The target is a Holliday junction resolvase from a Nitrososphaerales archaeon, and the binder is a 113-residue nanobody, numbered sequentially rather than by an antibody scheme. Every structure and outcome here is computed, and none has been tested at the bench.

Target: MVCLGSAYVRGRSAEYWVKGLLEDQGYLVIRSAASHTPIDLLAAKDGVRLAVQVKVKSRFTKEEKSELMKWAKHFEAKPILATKNRGRWVLKEVV

Starting design: DVQLQASGGGSVQAGGSLRLSCVASQNLSPPTEMGWYRQVPGSQRERVALILGEVKHYAGSVEGRFTISRDNAKNSIYLQMNNLKPEDSAVYYCRADYRGSYWGQGTQVTVSS

In silico complex, binder last:
Amino acid sequence: MVCLGSAYVRGRSAEYWVKGLLEDQGYLVIRSAASHTPIDLLAAKDGVRLAVQVKVKSRFTKEEKSELMKWAKHFEAKPILATKNRGRWVLKEVV
Amino acid sequence: DVQLQASGGGSVQAGGSLRLSCVASQNLSPPTEMGWYRQVPGSQRERVALILGEVKHYAGSVEGRFTISRDNAKNSIYLQMNNLKPEDSAVYYCRADYRGSYWGQGTQVTVSS
């Protein structure tokens, strides 16, 4: 039985939602397991690679930014932060 | 079906600028990916610039010179092309990706020495 009210479950639902949004754009997407990596989703299409971290309500720390950029560099992917603003998902490149 | 109409092409001397526009027939709100491709006769279309939400991608040959932007209220994307070079001469096509790919008709860009 899945506990639908927990923050852990809500965080995973967000990752699945963002995965679906990228798939609708024609990206092939894999979702990272709970592996303590900065990448929640790795997506690729036509020579474009995205390393995506999904954030629902917690702030994006300088440490998290540094780790995401490091991992994205080694995957030759753009580091992307996905956040939910007023019910809409926004994708931004981390710089 | 989504219909895309590209415009803004023309002839310009090297070093000049042009701004391309692409209007979609219906609302293509984010996160619909849109972009610009270009083709010279005898070659495959090549990616020039993409925009997905606030994320932008550029071909290495145009990075720093071209800027893609999006106006969701006008269902439009734009390509500002600065410091144009003869090798930028091509037919430019806009594209939208949403559960399929949709292409606009091309607009010719010609850059003379």

The binder's CDR1 and CDR3 loops meet the target helix bearing Leu21, Asp24 and Gln25, and also reach target Tyr27 and Lys45. CDR2 lies along the target strand around Leu91, while framework Arg47 touches target Asp46 and Val48. Each variant is built on the current lead and compared with it.

Problem: CDR1's Pro30 grazes target Arg88. Say whether p.Pro30Glu raises predicted binding.

Solution: It doesn't; it lowers it. No reliable pose emerges, so the cause is uncertain, though proline's rigidity may help shape the loop.

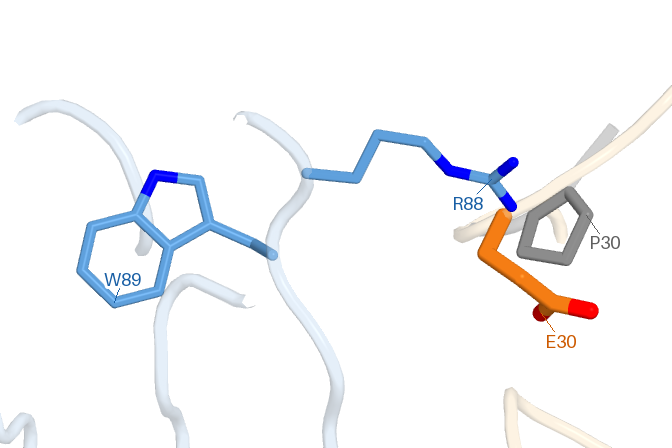
The p.Pro30Glu site, with the old side chain gray, the new one orange, and target Arg88 and Trp89 blue. Only one of the repeated predictions is pictured each time, with dashes for its possible hydrogen bonds; the text goes by what most predictions agree on, which may be fewer bonds.

Problem: Next door, Pro31 rests against target Leu21. I'm tempted to drop p.Pro31Asn from the panel. Would that mean missing a better predicted binder?

Solution: Yes; it is predicted to bind better and becomes the current lead. Asn31 hydrogen-bonds to the backbone of target Trp89, and through its own backbone to target Gln25. Gaining the backbone NH that proline lacks may be the advantage.

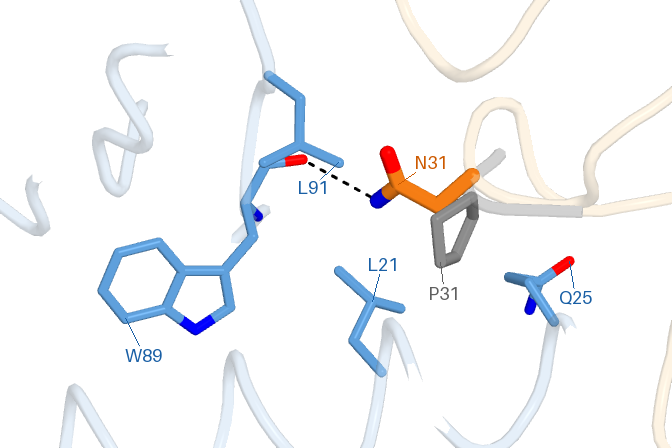
p.Pro31Asn beside target Leu21, Gln25 and Trp89.

Problem: CDR1's Glu33 hydrogen-bonds to target Gln25 and Tyr27 and forms a salt bridge with Lys45. Would you keep the p.Glu33Trp variant or drop it?

Solution: Drop it; predicted binding suffers badly, and no dependable pose remains. A bulky, uncharged ring probably cannot satisfy this polar site.

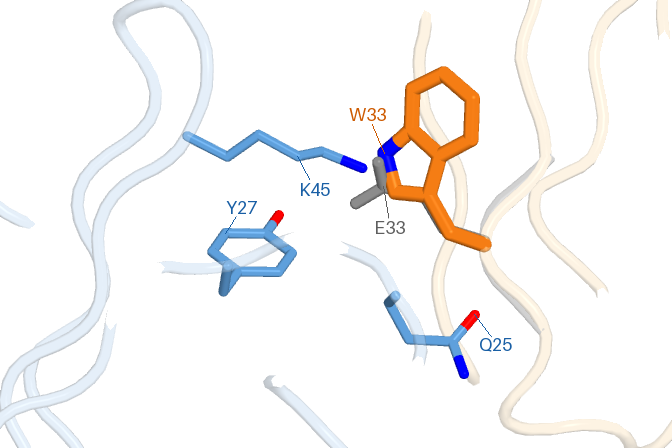
p.Glu33Trp laid onto the earlier pose, with target Gln25, Tyr27 and Lys45.

Problem: CDR3's Tyr98 lies against target Asp24. Would p.Tyr98Phe hurt the binder's modelled grip?

Solution: No, binding is expected to hold steady. Phe98 makes the same contact, suggesting that the hydroxyl adds little. The current lead keeps Tyr98.

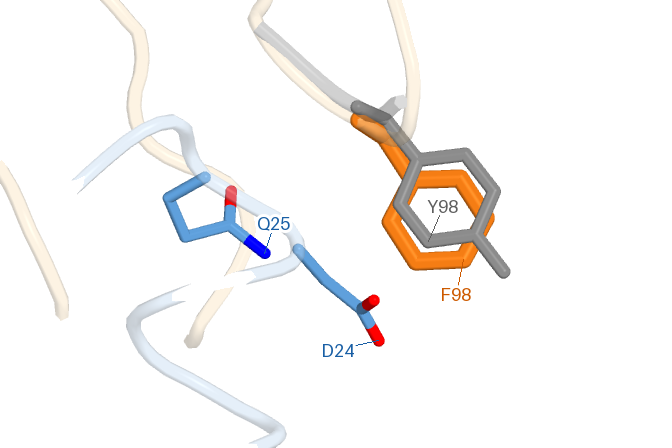
p.Tyr98Phe beside target Asp24 and Gln25.

Problem: CDR2's Glu54 pairs backbone to backbone with target Leu91 and touches Val90 and Lys92. Does p.Glu54Asp represent an improvement in predicted binding?

Solution: No, a large regression, with no trustworthy pose. The charge is unchanged, so glutamate's extra length probably matters.

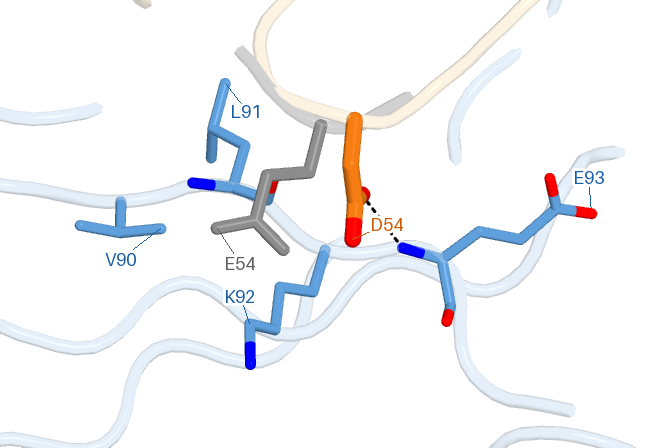
p.Glu54Asp beside target Val90, Leu91 and Lys92.

Problem: In CDR3, Asp97 forms a salt bridge with target Lys45, and Tyr98 contacts Asp24. Say whether p.Asp97Gln with p.Tyr98Gly raises predicted binding.

Solution: It does, and both enter the current lead. Gln97 settles against target Gln25, while Gly98 only skims Asp24 and Gln25. The salt bridge goes, as does most of binder Arg99's hold on target Asp24. The loop may sit more comfortably, but neither replacement can be credited alone.

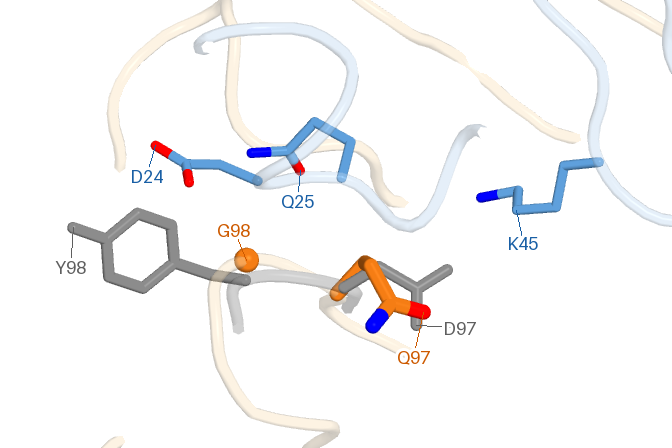
p.Asp97Gln and p.Tyr98Gly with target Asp24, Gln25 and Lys45.

Problem: Gln97 now leans on target Gln25. Would leaving p.Gln97Leu off the panel mean missing a better predicted binder?

Solution: No, drop it; computed binding declines. Leu97 hardly reaches target Gln25 or Lys45, and binder Leu52 loses touch with target Tyr27. A branched hydrocarbon seems a poorer match for these polar neighbours.

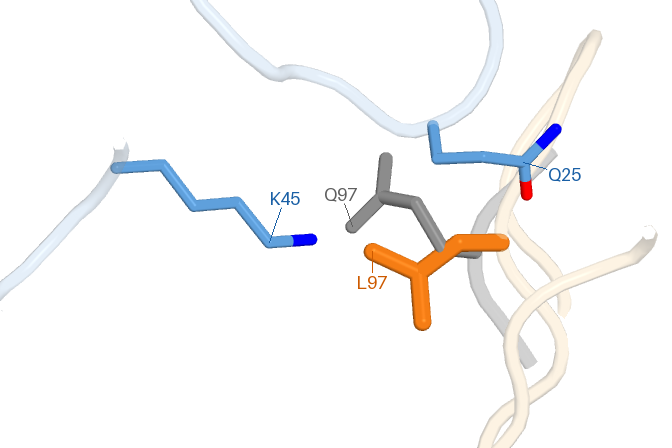
p.Gln97Leu beside target Gln25 and Lys45.

Problem: CDR2's Val55 nestles against target Ile80, Leu91 and Lys92. Would you keep p.Val55Tyr or drop it?

Solution: Drop it; modelled binding falls sharply. Tyr55 still meets target Ile80, but trades Leu91 and Lys92 for Val48, Leu50, Lys78 and Glu93. Binder Lys56 and His57 also let go of target Lys78. The ring is probably too large and displaces its neighbours.

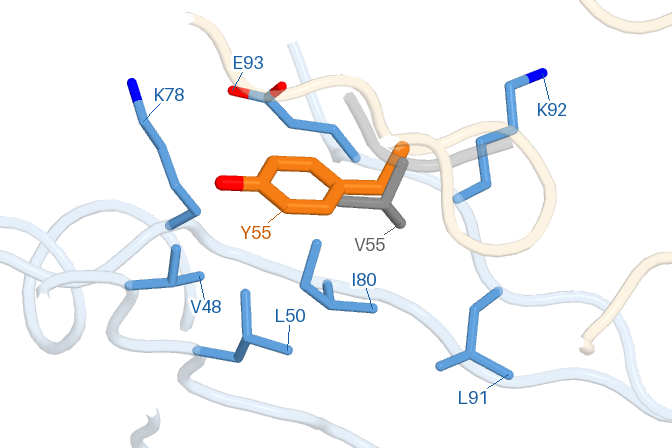
p.Val55Tyr among target Val48, Leu50, Lys78, Ile80 and Leu91.

Problem: Glu33 engages target Gln25, Tyr27 and Lys45, while CDR2's Leu50 brushes Val48. Would p.Glu33Phe with p.Leu50Thr hurt the predicted grip?

Solution: Yes, it would weaken it greatly. Phe33 covers the same residues without the salt bridge or the hydrogen bond to target Tyr27, and Thr50 makes no lasting contact. Binder Arg95 ends up near target Lys45, positive against positive. Losing the acid is a plausible cause, though the two replacements are not separated.

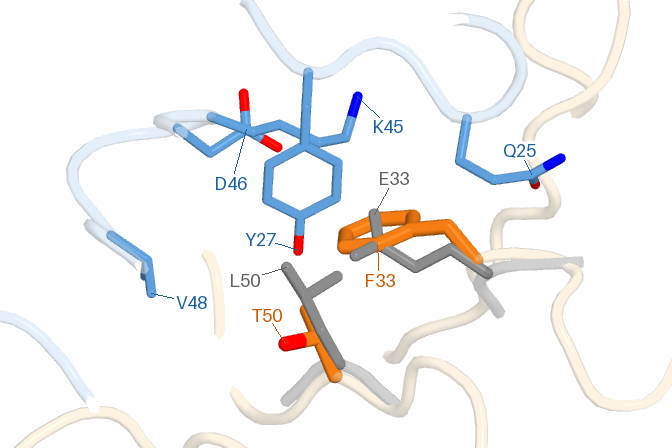
p.Glu33Phe and p.Leu50Thr with target Gln25, Tyr27, Lys45 and Val48.

Problem: CDR1's Ser29 is only just in contact with target Arg88. Does p.Ser29Asp improve predicted binding?

Solution: No; it is neither better nor worse, and Ser29 stays. Asp29 is equally marginal and forms no salt bridge, so opposite charges nearby seem insufficient.

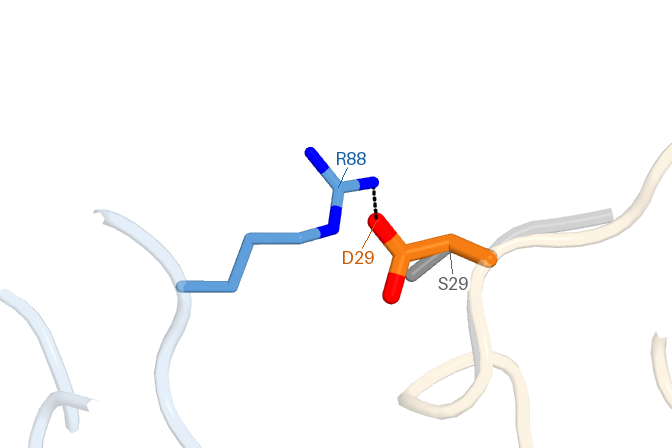
p.Ser29Asp beside target Arg88.

Problem: CDR3's Arg99 now only skims target Asp24. Say whether p.Arg99His raises predicted binding.

Solution: It doesn't; it lowers it steeply. His99 actually makes fuller contact with target Asp24, so the contacts don't explain the loss. Arginine's positive charge may help even at a distance.

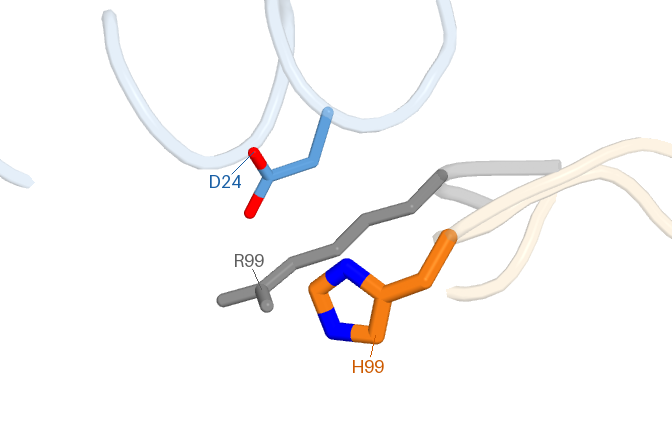
p.Arg99His beside target Asp24.

Problem: CDR2's His57 sits against target Val48 and Lys78. I'm tempted to drop p.His57Ile. Would that mean missing a better predicted binder?

Solution: Yes, keep it; computed binding rises, and it joins the current lead. Ile57 has the same partners, and probably suits valine and the hydrocarbon stem of lysine better. Binder Arg47 and Glu54 gain packing on target Val48 and Val90 respectively, although some contacts elsewhere lapse.

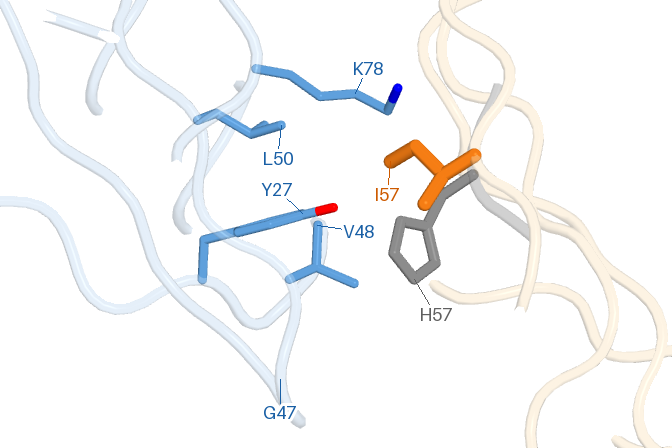
p.His57Ile among target Val48, Leu50 and Lys78.

Problem: CDR2's Gly53 makes glancing contact with target Leu91. Would you keep p.Gly53Ser or drop it?

Solution: Keep it; predicted binding improves, giving a new current lead. Ser53 presses against target Leu91 and hydrogen-bonds to its backbone, while binder Leu52 slips off target Tyr27. The small hydroxyl likely adds an anchor to the strand without crowding it.

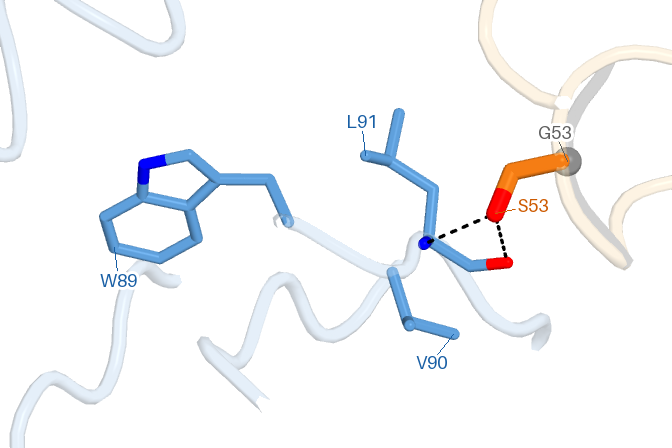
p.Gly53Ser beside target Trp89, Val90 and Leu91.

Problem: Ser53 and Glu54 both hydrogen-bond to target Leu91, and Glu54 touches Val90 and Lys92. Would p.Ser53Gly with p.Glu54Asp hurt the modelled grip?

Solution: Yes, severely. Gly53 gives up serine's hydrogen bond, and Asp54 keeps the backbone pairing but loses target Val90. Both probably contribute, since each residue fared worse in its earlier single comparison.

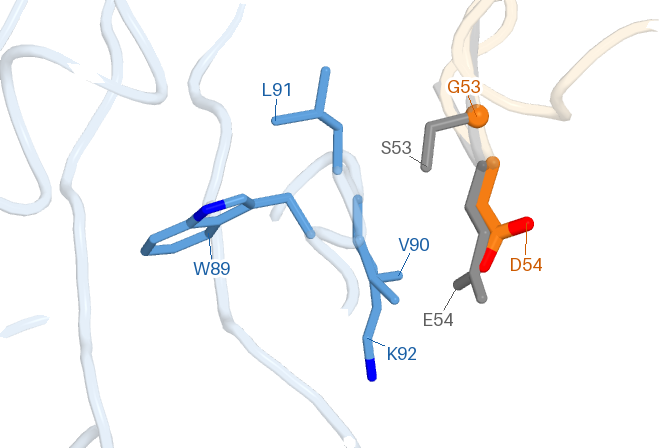
p.Ser53Gly and p.Glu54Asp with target Val90, Leu91 and Lys92.

Problem: Ile57 contacts target Val48 and Lys78. Does p.Ile57Glu represent an improvement in predicted binding?

Solution: No, a large regression, even though Glu57 keeps both contacts and adds a salt bridge with target Lys78. Binder Arg47 loses its packing on target Val48. Placing a charge against this hydrophobic patch may cost more than the bridge repays.

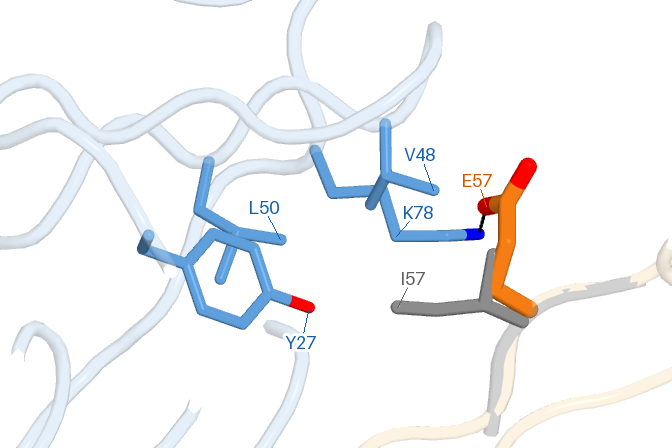
p.Ile57Glu among target Val48, Leu50 and Lys78.

Problem: Glu33 still links target Gln25, Tyr27 and Lys45. Say whether p.Glu33Thr raises predicted binding.

Solution: It doesn't; it lowers it drastically. Thr33 hydrogen-bonds to target Gln25 but reaches neither Tyr27 nor Lys45, and binder Gln97 loses its contact. Small and polar does no good here, any more than large and aromatic, which points to glutamate's combination of reach and charge.

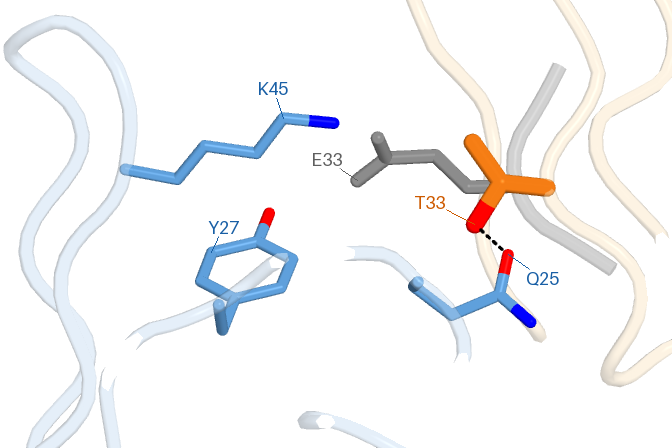
p.Glu33Thr beside target Gln25, Tyr27 and Lys45.

Problem: Asn31 touches target Leu21 and hydrogen-bonds to Gln25 and Trp89. Would dropping p.Asn31Leu mean missing a better predicted binder?

Solution: No, it is expected to bind about the same, so Asn31 stays. Leu31 loses the hydrogen bond to target Trp89 but packs against Trp17, Leu21 and Trp89, and binder Arg99 regains a salt bridge with target Asp24. These gains may offset the loss. Both residues make the backbone bond to target Gln25 that proline did not.

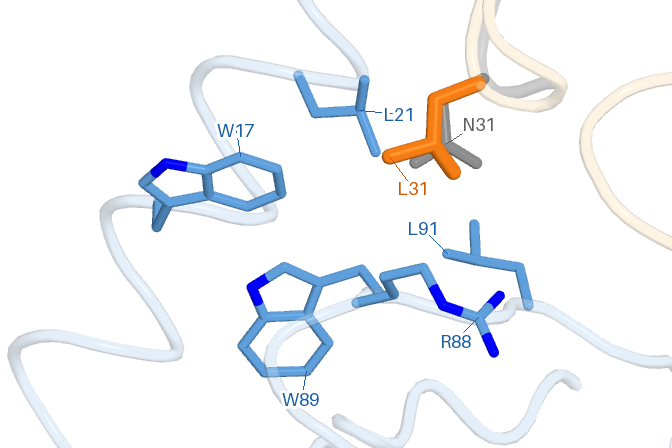
p.Asn31Leu among target Trp17, Leu21 and Trp89.

Problem: CDR2's Leu52 rests on target Leu91. Would you keep p.Leu52Asp or drop it?

Solution: Drop it; predicted binding suffers heavily, and no credible pose is found. A carboxylate probably cannot stand in for leucine on this nonpolar surface.

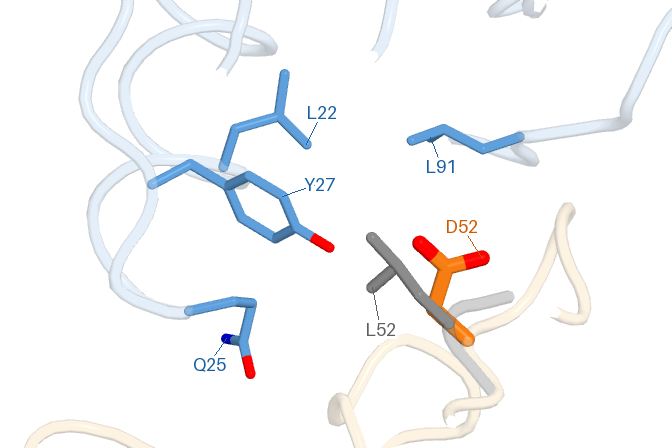
p.Leu52Asp laid onto the earlier pose, with target Leu22, Tyr27 and Leu91.

The best design carries p.Pro31Asn, p.Gly53Ser, p.His57Ile, p.Asp97Gln and p.Tyr98Gly. It is predicted to bind far better than the starting design, with a confidently modelled interface.

Final design: DVQLQASGGGSVQAGGSLRLSCVASQNLSPNTEMGWYRQVPGSQRERVALILSEVKIYAGSVEGRFTISRDNAKNSIYLQMNNLKPEDSAVYYCRAQGRGSYWGQGTQVTVSS

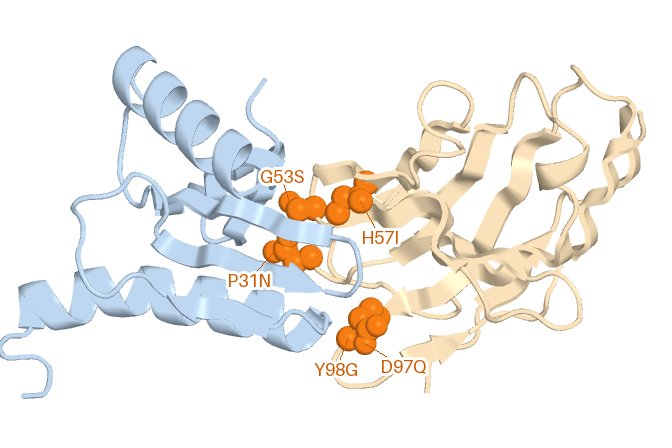
The final complex, with the target pale blue, the binder pale orange and the replaced side chains as orange spheres.

So what does this target want? Along the strand around target Leu91, the predictions favor hydrophobic Leu52, small hydrogen-bonding Ser53, long Glu54 and compact Val55, with nonpolar Ile57 against target Val48 and Lys78. Around target Gln25, they favor Glu33 reaching to target Tyr27 and Lys45, and a free backbone NH at binder position 31, whether from asparagine or leucine. They also favor Gln97 together with Gly98, and keeping Pro30 and Arg99 despite their faint contacts.

The predictions argue against bulky rings at binder positions 33 and 55, shorter side chains at 33 and 54, leucine at 97, and acids at 52 and 57, even where an acid would gain a salt bridge.